# Antibody variants against Nosema sorting nexin-3

The target is sorting nexin-3 from Nosema (residues unprefixed): MNILLETSISKTFCKNNKYTLYEIVCITNLPTKKNCFFKVHKRYSDFYVLHGKIKMHLKNLPPFPKKKYFKMDYSTITERMIMFDGYLRYLCHMVISNNITDECKALITSFLNIDSISLDK

The starting antibody Fv (heavy chain H:, light chain L:, each numbered sequentially): VH: QVQLQQSGPEDVKPGASVKISCKASGYSFTEYVFEWNWVKQSPGKGLEWLAHIFGFEPKSYNPSLKSRATLTVDKSSSTVYLELRSLTSEDSSVYYCARRLYGSSGYLKSYWGQGTTVTVSS VL: DIVMTQTPSSLPVSLGDQASISCRSSQSFLSIISINYLEWYLQKPGQSPKLLIYKASNRASGVPDRFSGSGSGTDFTLKISRVEAEDLGIYYCFQMLILQSTFGAGTKLELK

Predicted starting complex, target first:
């Protein structure tokens, strides 16, 4: 059985007029996830923290969007949606291909609210 | 402007191997998230996806290749290679490389090589 | 394996007509999610394919606004509001999942 882990970002929400939440749609066949289809909501700073940790494990990461002073404008949100979408697809591909350490896998799966024990299978 | 230049035509015998190159120019090979795809088109037929590499490491292959294919990347020359082994007449086709680029503008760009004709004849 | 069923296989038109091309994925689980990694390409004789639409509905740079894409999950449509001579050729849909990608068989847009 091939491992399935697919993500997509196509929708955002404004939270309390303060920041943008990016909706990550996920589909997986990992056995520790009860629902094969689910959504996770993350903001720029969540991605920033993940990026900082992942840099310790992966050499050839996709470009990461720069911090912006006026981060709520439409062009910034649109740019970030595309960049985060590609970033996550890369990370999911690395998880599936098993080309990374168990610690790195756990960082990625934890970000997506998937229990890390499932990657041992 | 990114340009993809593929290696020239190949005339080979059944059972041989071929290694097709695809060289990118116009941007730094290391500046952007990019994906490479290799695509086959037999004479008078449609497009068939063969293989994909995401950046430099994660690779996937069409199961129809039955492990006869290998992707490699040479970072220093900005070149991706597709090696096909154990060739048959069914492998006679045009082979395209294609690059997908997520640039600083946030928009997807797609570039295609000119194609490489492989002819397998006894 | 994933099959992309593209209809029709041939679409005869007059210039100025509206054209509509459908693409359906065999992966039924995609119908319950909004993953839209689907592209549309045009290939003219003797040329490499050219990207028209990415992520189901986004026009690529330089593509005229008479081209529009729609759909999600398993069912996708490309529309051309007013066919011009330069639009003739073979159209392909391309679905990208992380481990496997698949082209449709193609639709030939041709004059009546």
């Amino acid at each position: 059985m091939n491992i399935l882990l697919e993500t997509s970002i196509s929708k955002t929400f404004c939270k309390n007029n303060k920041y943008t939440l990016y909706e990550i749609v996920c589909i997986t066949n990992l056995p520790t996830k009860k629902n094969c289809f689910f959504k996770v909501h993350k903001r720029y700073s969540d991605f920033y923290v993940l990026h900082g940790k992942i840099k310790m494990h992966l050499k050839n990461l996709p470009p990461f969007p720069k911090k912006k002073y006026f981060k709520m404008d439409y062009s910034t949100i649109t740019e970030r949606m595309i960049m985060f979408d590609g970033y996550l697809r890369y990370l999911c591909h690395m998880v599936i291909s098993n080309n990374i350490t168990d610690e790195c896998k756990a960082l990625i799966t934890s970000f997506l609210n998937i229990d890390s024990i499932s990657l041992d299978k | 402007q990114v340009q993809l230049q593929q290696s020239g035509p190949e005339d080979v015998k059944p059972g041989a191997s071929v290694k097709i190159s695809c060289k990118a120019s116009g941007y730094s090979f290391t500046e952007y998230v990019f994906e490479w795809n290799w695509v086959k088109q037999s004479p008078g037929k449609g497009l068939e996806w063969l293989a994909h590499i995401f950046g430099f490491e994660p690779k996937s292959y069409n199961p129809s290749l039955k492990s006869r294919a290998t992707l490699t990347v040479d970072k220093s020359s900005s070149t991706v290679y597709l090696e096909l082994r154990s060739l048959t007449s069914e492998d006679s086709s045009v082979y395209y490389c294609a690059r997908r680029l997520y640039g600083s503008s946030g928009y997807l760009k797609s570039y295609w090589g000119q194609g490489t004709t492989v002819t397998v004849s006894s | 394996d994933i099959v992309m069923t593209q209809t029709p296989s041939s679409l005869p038109v007059s210039l100025g007509d509206q054209a509509s091309i459908s693409c359906r994925s065999s992966q039924s689980f995609l119908s319950i999610i909004s993953i839209n990694y689907l592209e549309w390409y045009l290939q003219k004789p003797g040329q490499s394919p050219k990207l028209l639409i990415y992520k189901a509905s986004n026009r690529a740079s330089g593509v005229p606004d008479r081209f529009s894409g729609s759909g999600s999950g398993t069912d996708f449509t490309l529309k051309i509001s007013r066919v011009e001579a330069e639009d003739l050729g073979i159209y392909y849909c391309f679905q990208m999942l992380i481990l496997q990608s698949t082209f449709g068989a193609g639709t030939k847009l041709e004059l009546k």

Nothing here is measured; every structure and every effect on binding is a model's prediction.

1. H:p.Tyr107Leu + L:p.Leu97His modifies the starting design, and predicted affinity falls sharply. Beforehand, H:Tyr107 in CDR-H3 grazes target Ile82, and L:Leu97 in CDR-L3 rests against Glu6. The variant cannot be placed reliably, so neither change can be singled out. The starting design remains the incumbent.

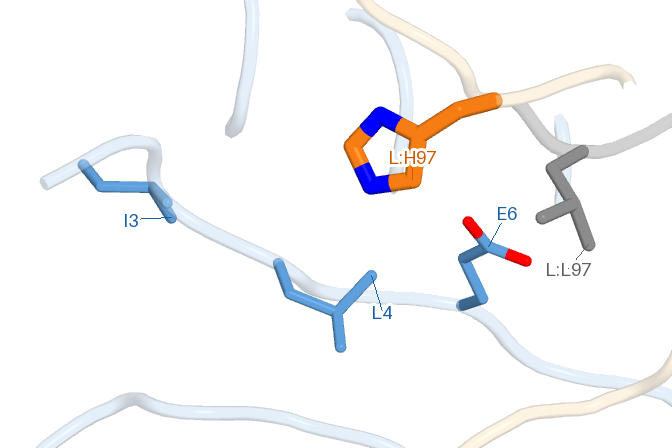
L:p.Leu97His beside Ile3, Leu4 and Glu6, with the old side chain gray, the new one orange and target residues blue. Only one of the repeated predictions is pictured each time, with dashes for its possible hydrogen bonds; some don't hold up in repeat predictions, and the text doesn't count them.

2. Once H:p.Phe34Tyr + H:p.Lys109Met is introduced, the predicted interaction strengthens. Neither position, in CDR-H1 and CDR-H3 respectively, touches the target steadily before or after. H:Val33 gains contacts with Asn60, Leu61 and Tyr90, while light-chain packing on Arg89 and Ile96 thins. The benefit may be indirect, through loop shape. Both changes are kept.

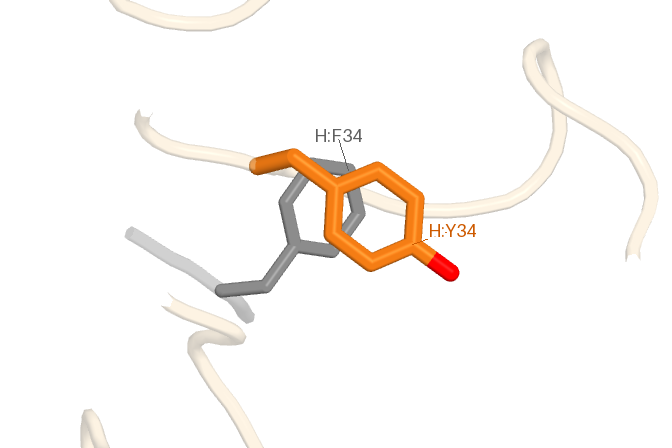
H:p.Phe34Tyr, with no target residue near enough to draw.

3. It seems that H:p.Tyr102Phe + H:p.Gly103Asn, placed in the incumbent, is strongly unfavorable to predicted binding. In CDR-H3, H:Tyr102 lies against Pro62 and Gly86 and hydrogen-bonds to Arg89; phenylalanine, lacking the hydroxyl, meets Ile82 instead. H:Gly103 skims Pro63 and Met83, whereas asparagine finds no lasting partner. Losing the bond or glycine's flexibility could contribute. The pair is dropped.

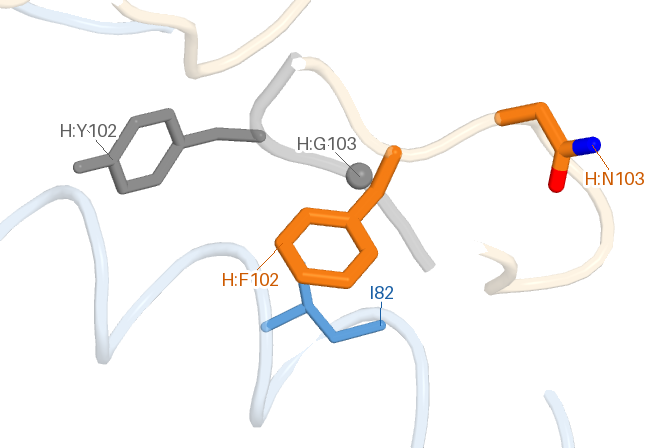
H:p.Tyr102Phe + H:p.Gly103Asn near Ile82, with the old binder overlaid on the new pose.

4. H:p.Tyr102Phe + L:p.Leu99Met seems to hurt predicted binding. Phenylalanine keeps Gly86 but loses Pro62 and the Arg89 bond. In CDR-L3, methionine retains leucine's Leu4 contact and backbone bond to Glu6, but releases Asn2. The repeated loss casts suspicion on removing the hydroxyl, without isolating it. The incumbent stays.

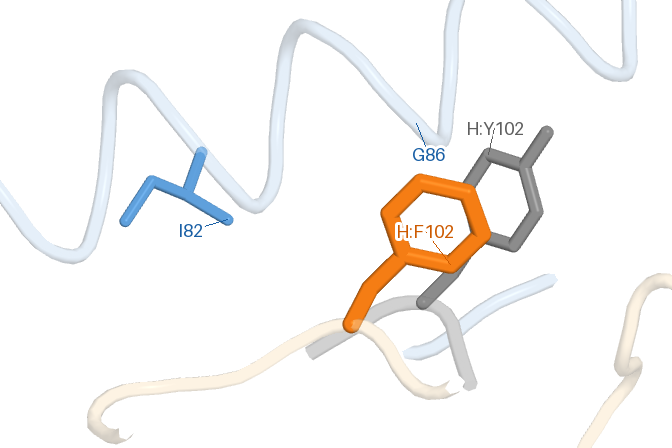
H:p.Tyr102Phe beside Ile82 and Gly86.

5. H:p.Gly106Tyr + L:p.Leu97His yields a binder expected to grip far less firmly than the incumbent. H:Gly106 in CDR-H3 originally brushes Ile82, and L:Leu97 meets Glu6; the variant has no dependable pose and is discarded. As in trial 1, polar histidine may be a poor substitute for leucine, though tyrosine's bulk could also matter.

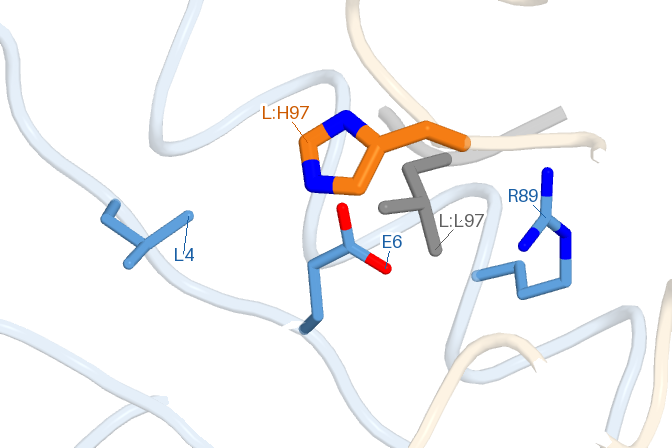
L:p.Leu97His beside Leu4, Glu6 and Arg89.

6. H:p.Thr30His + L:p.Tyr37Gly alters the binder, and its computed affinity falls. L:Tyr37 in CDR-L1 contacts Thr7 and Ser8 and hydrogen-bonds to Asp85 and the Thr7 backbone. Glycine keeps none of this, plausibly removing an anchor. The CDR-H1 histidine loses threonine's faint touch on Asn60, and the pose shifts. Neither change is kept.

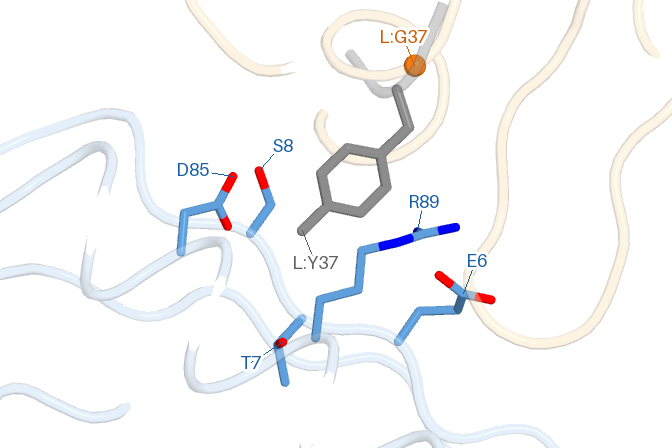
L:p.Tyr37Gly near Thr7, Ser8 and Asp85.

7. Once H:p.Tyr102His + L:p.Ile33His is introduced, the modelled interaction weakens greatly. Besides replacing the tyrosine bonded to Arg89, this puts a polar ring where CDR-L1's isoleucine nestles against Val25, Ile27 and Phe37. That hydrophobic patch probably suits histidine poorly, but no reliable pose shows the new contacts. The incumbent stands.

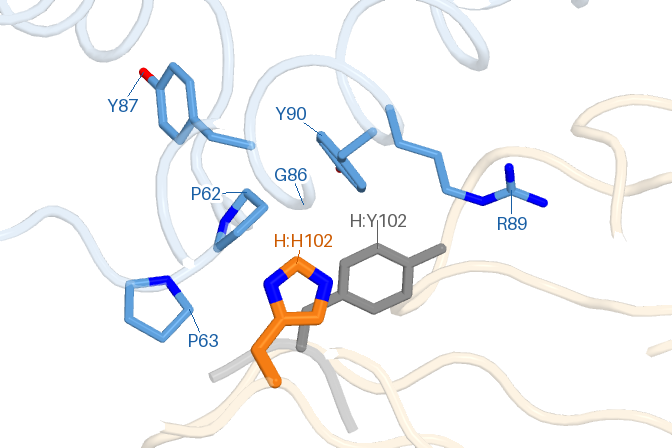
H:p.Tyr102His among Pro62, Gly86, Arg89 and Tyr90.

8. It seems that H:p.Tyr102Asp + L:p.Ile98Glu is highly unfavorable to predicted binding. L:Ile98 in CDR-L3 bonds through its backbone to Glu6 and sits against the helix bearing Arg89, Cys92, His93 and Ile96. Burying a carboxylate there is probably costly, as may be losing the H:Tyr102 ring. The variant has no trustworthy placement and is set aside.

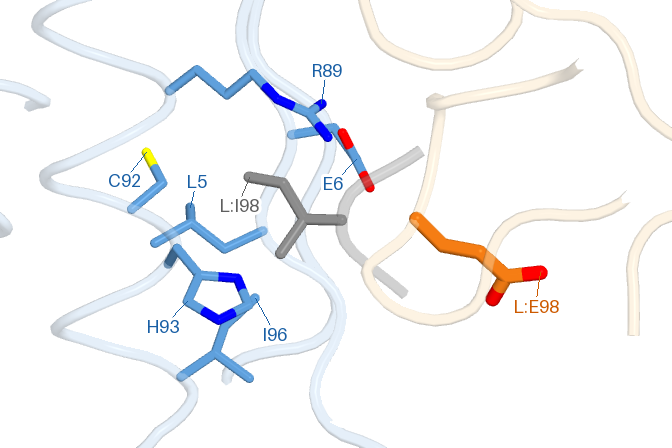
L:p.Ile98Glu overlaid on the earlier pose, near Glu6, Arg89, Cys92, His93 and Ile96.

9. H:p.Ser104Gly seems not to matter for predicted binding. This CDR-H3 serine leans on Met83, whereas glycine only grazes Ile82 and Met83. H:Tyr107 also loses its packing against Asp85. These contacts appear to contribute little, and the incumbent keeps serine.

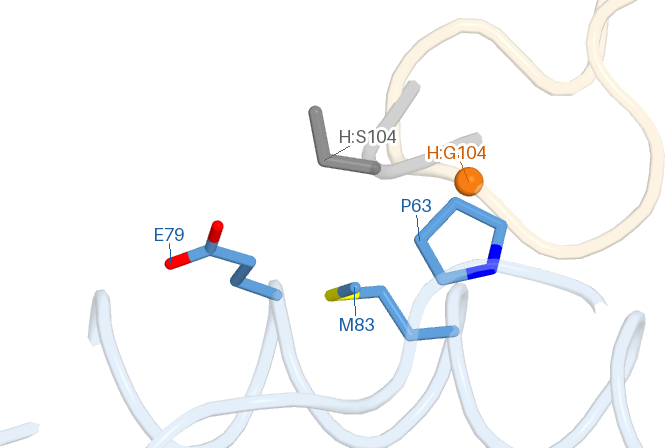
H:p.Ser104Gly near Pro63, Glu79 and Met83.

10. L:p.Tyr37Arg yields a binder predicted to grip more firmly than the incumbent. Arginine preserves the bond to the Thr7 backbone and turns the Asp85 hydrogen bond into a salt bridge. L:Ile32 gains contact with Val25, and L:Ile33 with Glu6 and Ser8. These gains apparently outweigh tyrosine's lost packing and the nearby positive charge of Arg89. The change is carried forward.

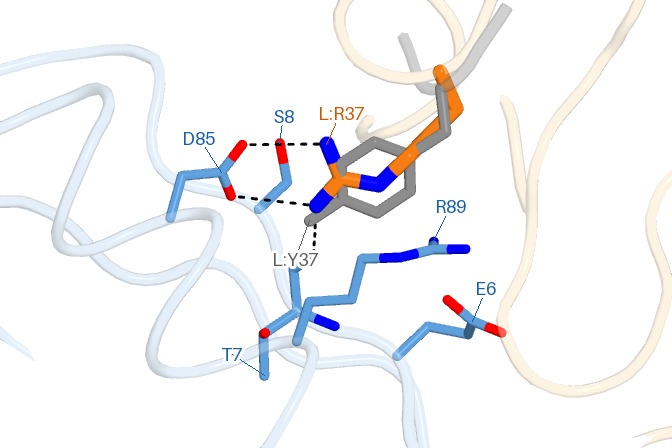
L:p.Tyr37Arg beside Thr7, Asp85 and Arg89.

11. L:p.Met96Asn + L:p.Ile98Tyr modifies CDR-L3, and predicted affinity drops steeply. Asparagine keeps methionine's backbone bond to Arg89 and adds another hydrogen bond to it. Tyrosine retains the Glu6 backbone bond and touches His93 and Ile96, but loses isoleucine's packing against Glu6, Arg89 and Cys92. The large ring may fit poorly, though either change could be responsible. Both are dropped.

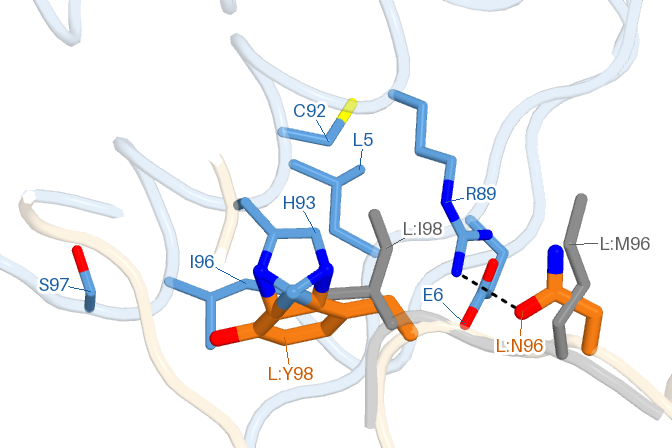
L:p.Met96Asn + L:p.Ile98Tyr near Glu6, Arg89, Cys92, His93 and Ile96.

12. Once H:p.Tyr32Phe + H:p.Phe54Ser is introduced, the computed interaction strengthens. In CDR-H1, H:Tyr32 touches Pro63, whereas phenylalanine settles against Asn60, Leu61, Pro62 and Tyr90, partly taking over from H:Val33. In CDR-H2, serine gives up the Arg89 contact of H:Phe54, keeps Tyr90 and His93, and hydrogen-bonds to His93. Broader packing, the new bond or both may help. This variant becomes the incumbent.

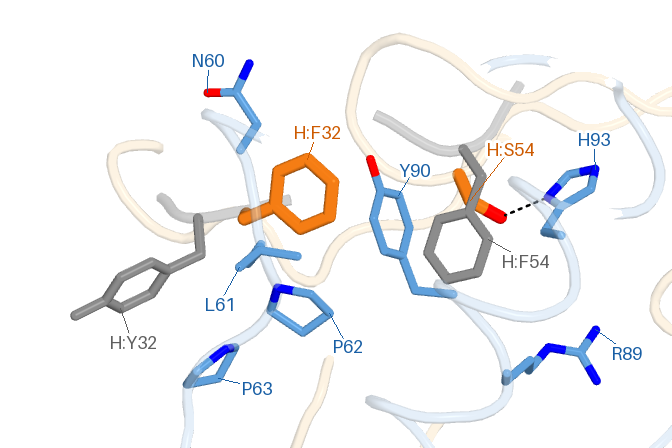
H:p.Tyr32Phe + H:p.Phe54Ser near Asn60 through Pro63, Tyr90 and His93.

13. It seems that H:p.Ser105Glu is inconsequential for predicted binding. Serine and glutamate alike only skim Ile82, suggesting that this CDR-H3 position is too peripheral for the added charge to count. The change is not retained.

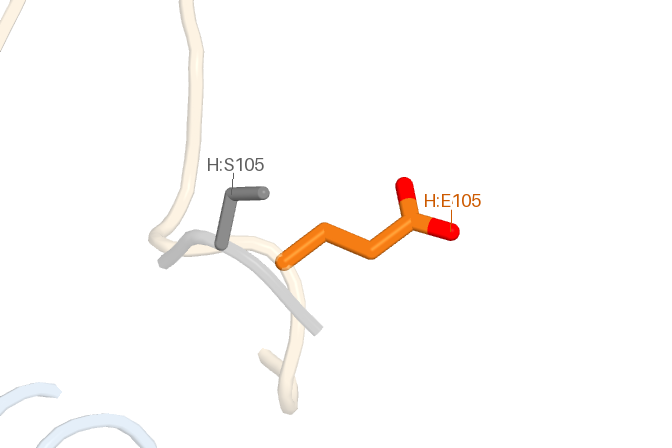
H:p.Ser105Glu, with the old binder overlaid on the new pose and no target residue near enough to draw.

14. H:p.Tyr102Trp seems to make little difference to predicted binding. In this incumbent, H:Tyr102 no longer has a steady target contact. Tryptophan reaches Pro62, Pro63, Ile82 and Gly86 and bonds to the Ile82 backbone. However, H:Phe32 loses Tyr90, H:Tyr107 loses Gly86, and H:Arg100 approaches the like-charged Arg89, perhaps cancelling the gain. Tyrosine stays.

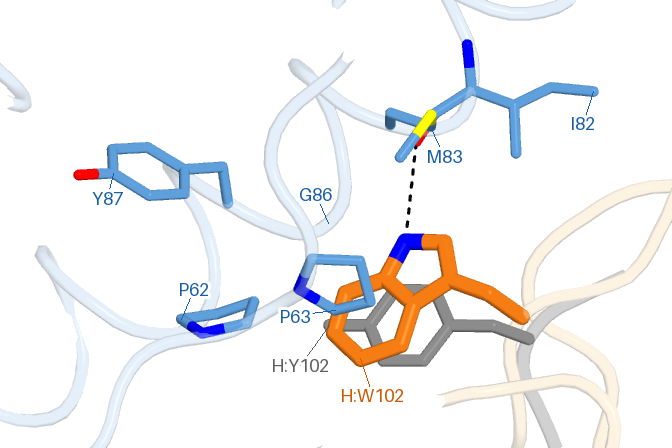
H:p.Tyr102Trp among Pro62, Pro63, Ile82 and Gly86.

The best design comes from trial 12, carries H:p.Tyr32Phe + H:p.Phe34Tyr + H:p.Phe54Ser + H:p.Lys109Met + L:p.Tyr37Arg, and is predicted to bind far better than the start, with a confidently modelled interface.

Its sequence: VH: QVQLQQSGPEDVKPGASVKISCKASGYSFTEFVYEWNWVKQSPGKGLEWLAHISGFEPKSYNPSLKSRATLTVDKSSSTVYLELRSLTSEDSSVYYCARRLYGSSGYLMSYWGQGTTVTVSS VL: DIVMTQTPSSLPVSLGDQASISCRSSQSFLSIISINRLEWYLQKPGQSPKLLIYKASNRASGVPDRFSGSGSGTDFTLKISRVEAEDLGIYYCFQMLILQSTFGAGTKLELK

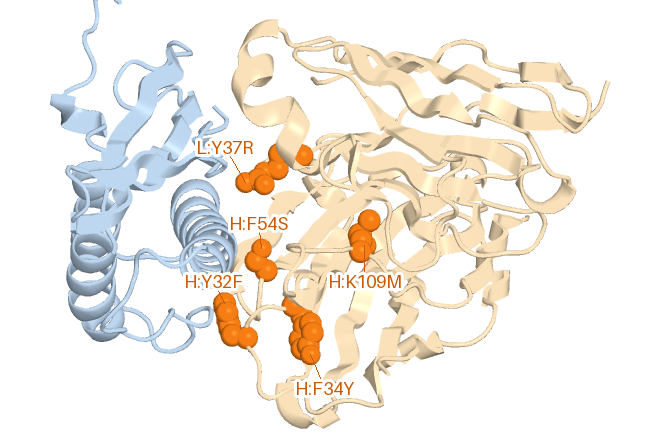
The final complex, with the target pale blue, the binder pale orange and side chains that differ from the start as orange spheres.

On the light chain, the predictions favor hydrophobic side chains: L:Phe29, L:Ile32 and L:Ile33 over the Leu4, Val25 and Ile27 patch, L:Leu97 beside Glu6, and compact L:Ile98 against the helix from Arg89 to Ile96. Backbone bonds from CDR-L3 hold Glu6, while a long, positive side chain, L:Arg37, reaches both Asp85 and the Thr7 backbone.

On the heavy chain, they favor nonpolar, aromatic H:Phe32 between the Asn60 loop and Tyr90, together with small, polar H:Ser54 at His93. H:Glu35 pairs with Arg89, and H:Tyr34 with H:Met109 seems to help indirectly.

Although the evidence comes from paired changes, the predictions argue against histidine in place of L:Ile33 or L:Leu97, an acid or bulky ring in place of L:Ile98, and glycine at the position of L:Arg37. H:Tyr102 tolerates tryptophan in the best design, while earlier variants with phenylalanine, histidine or aspartate there all fare worse.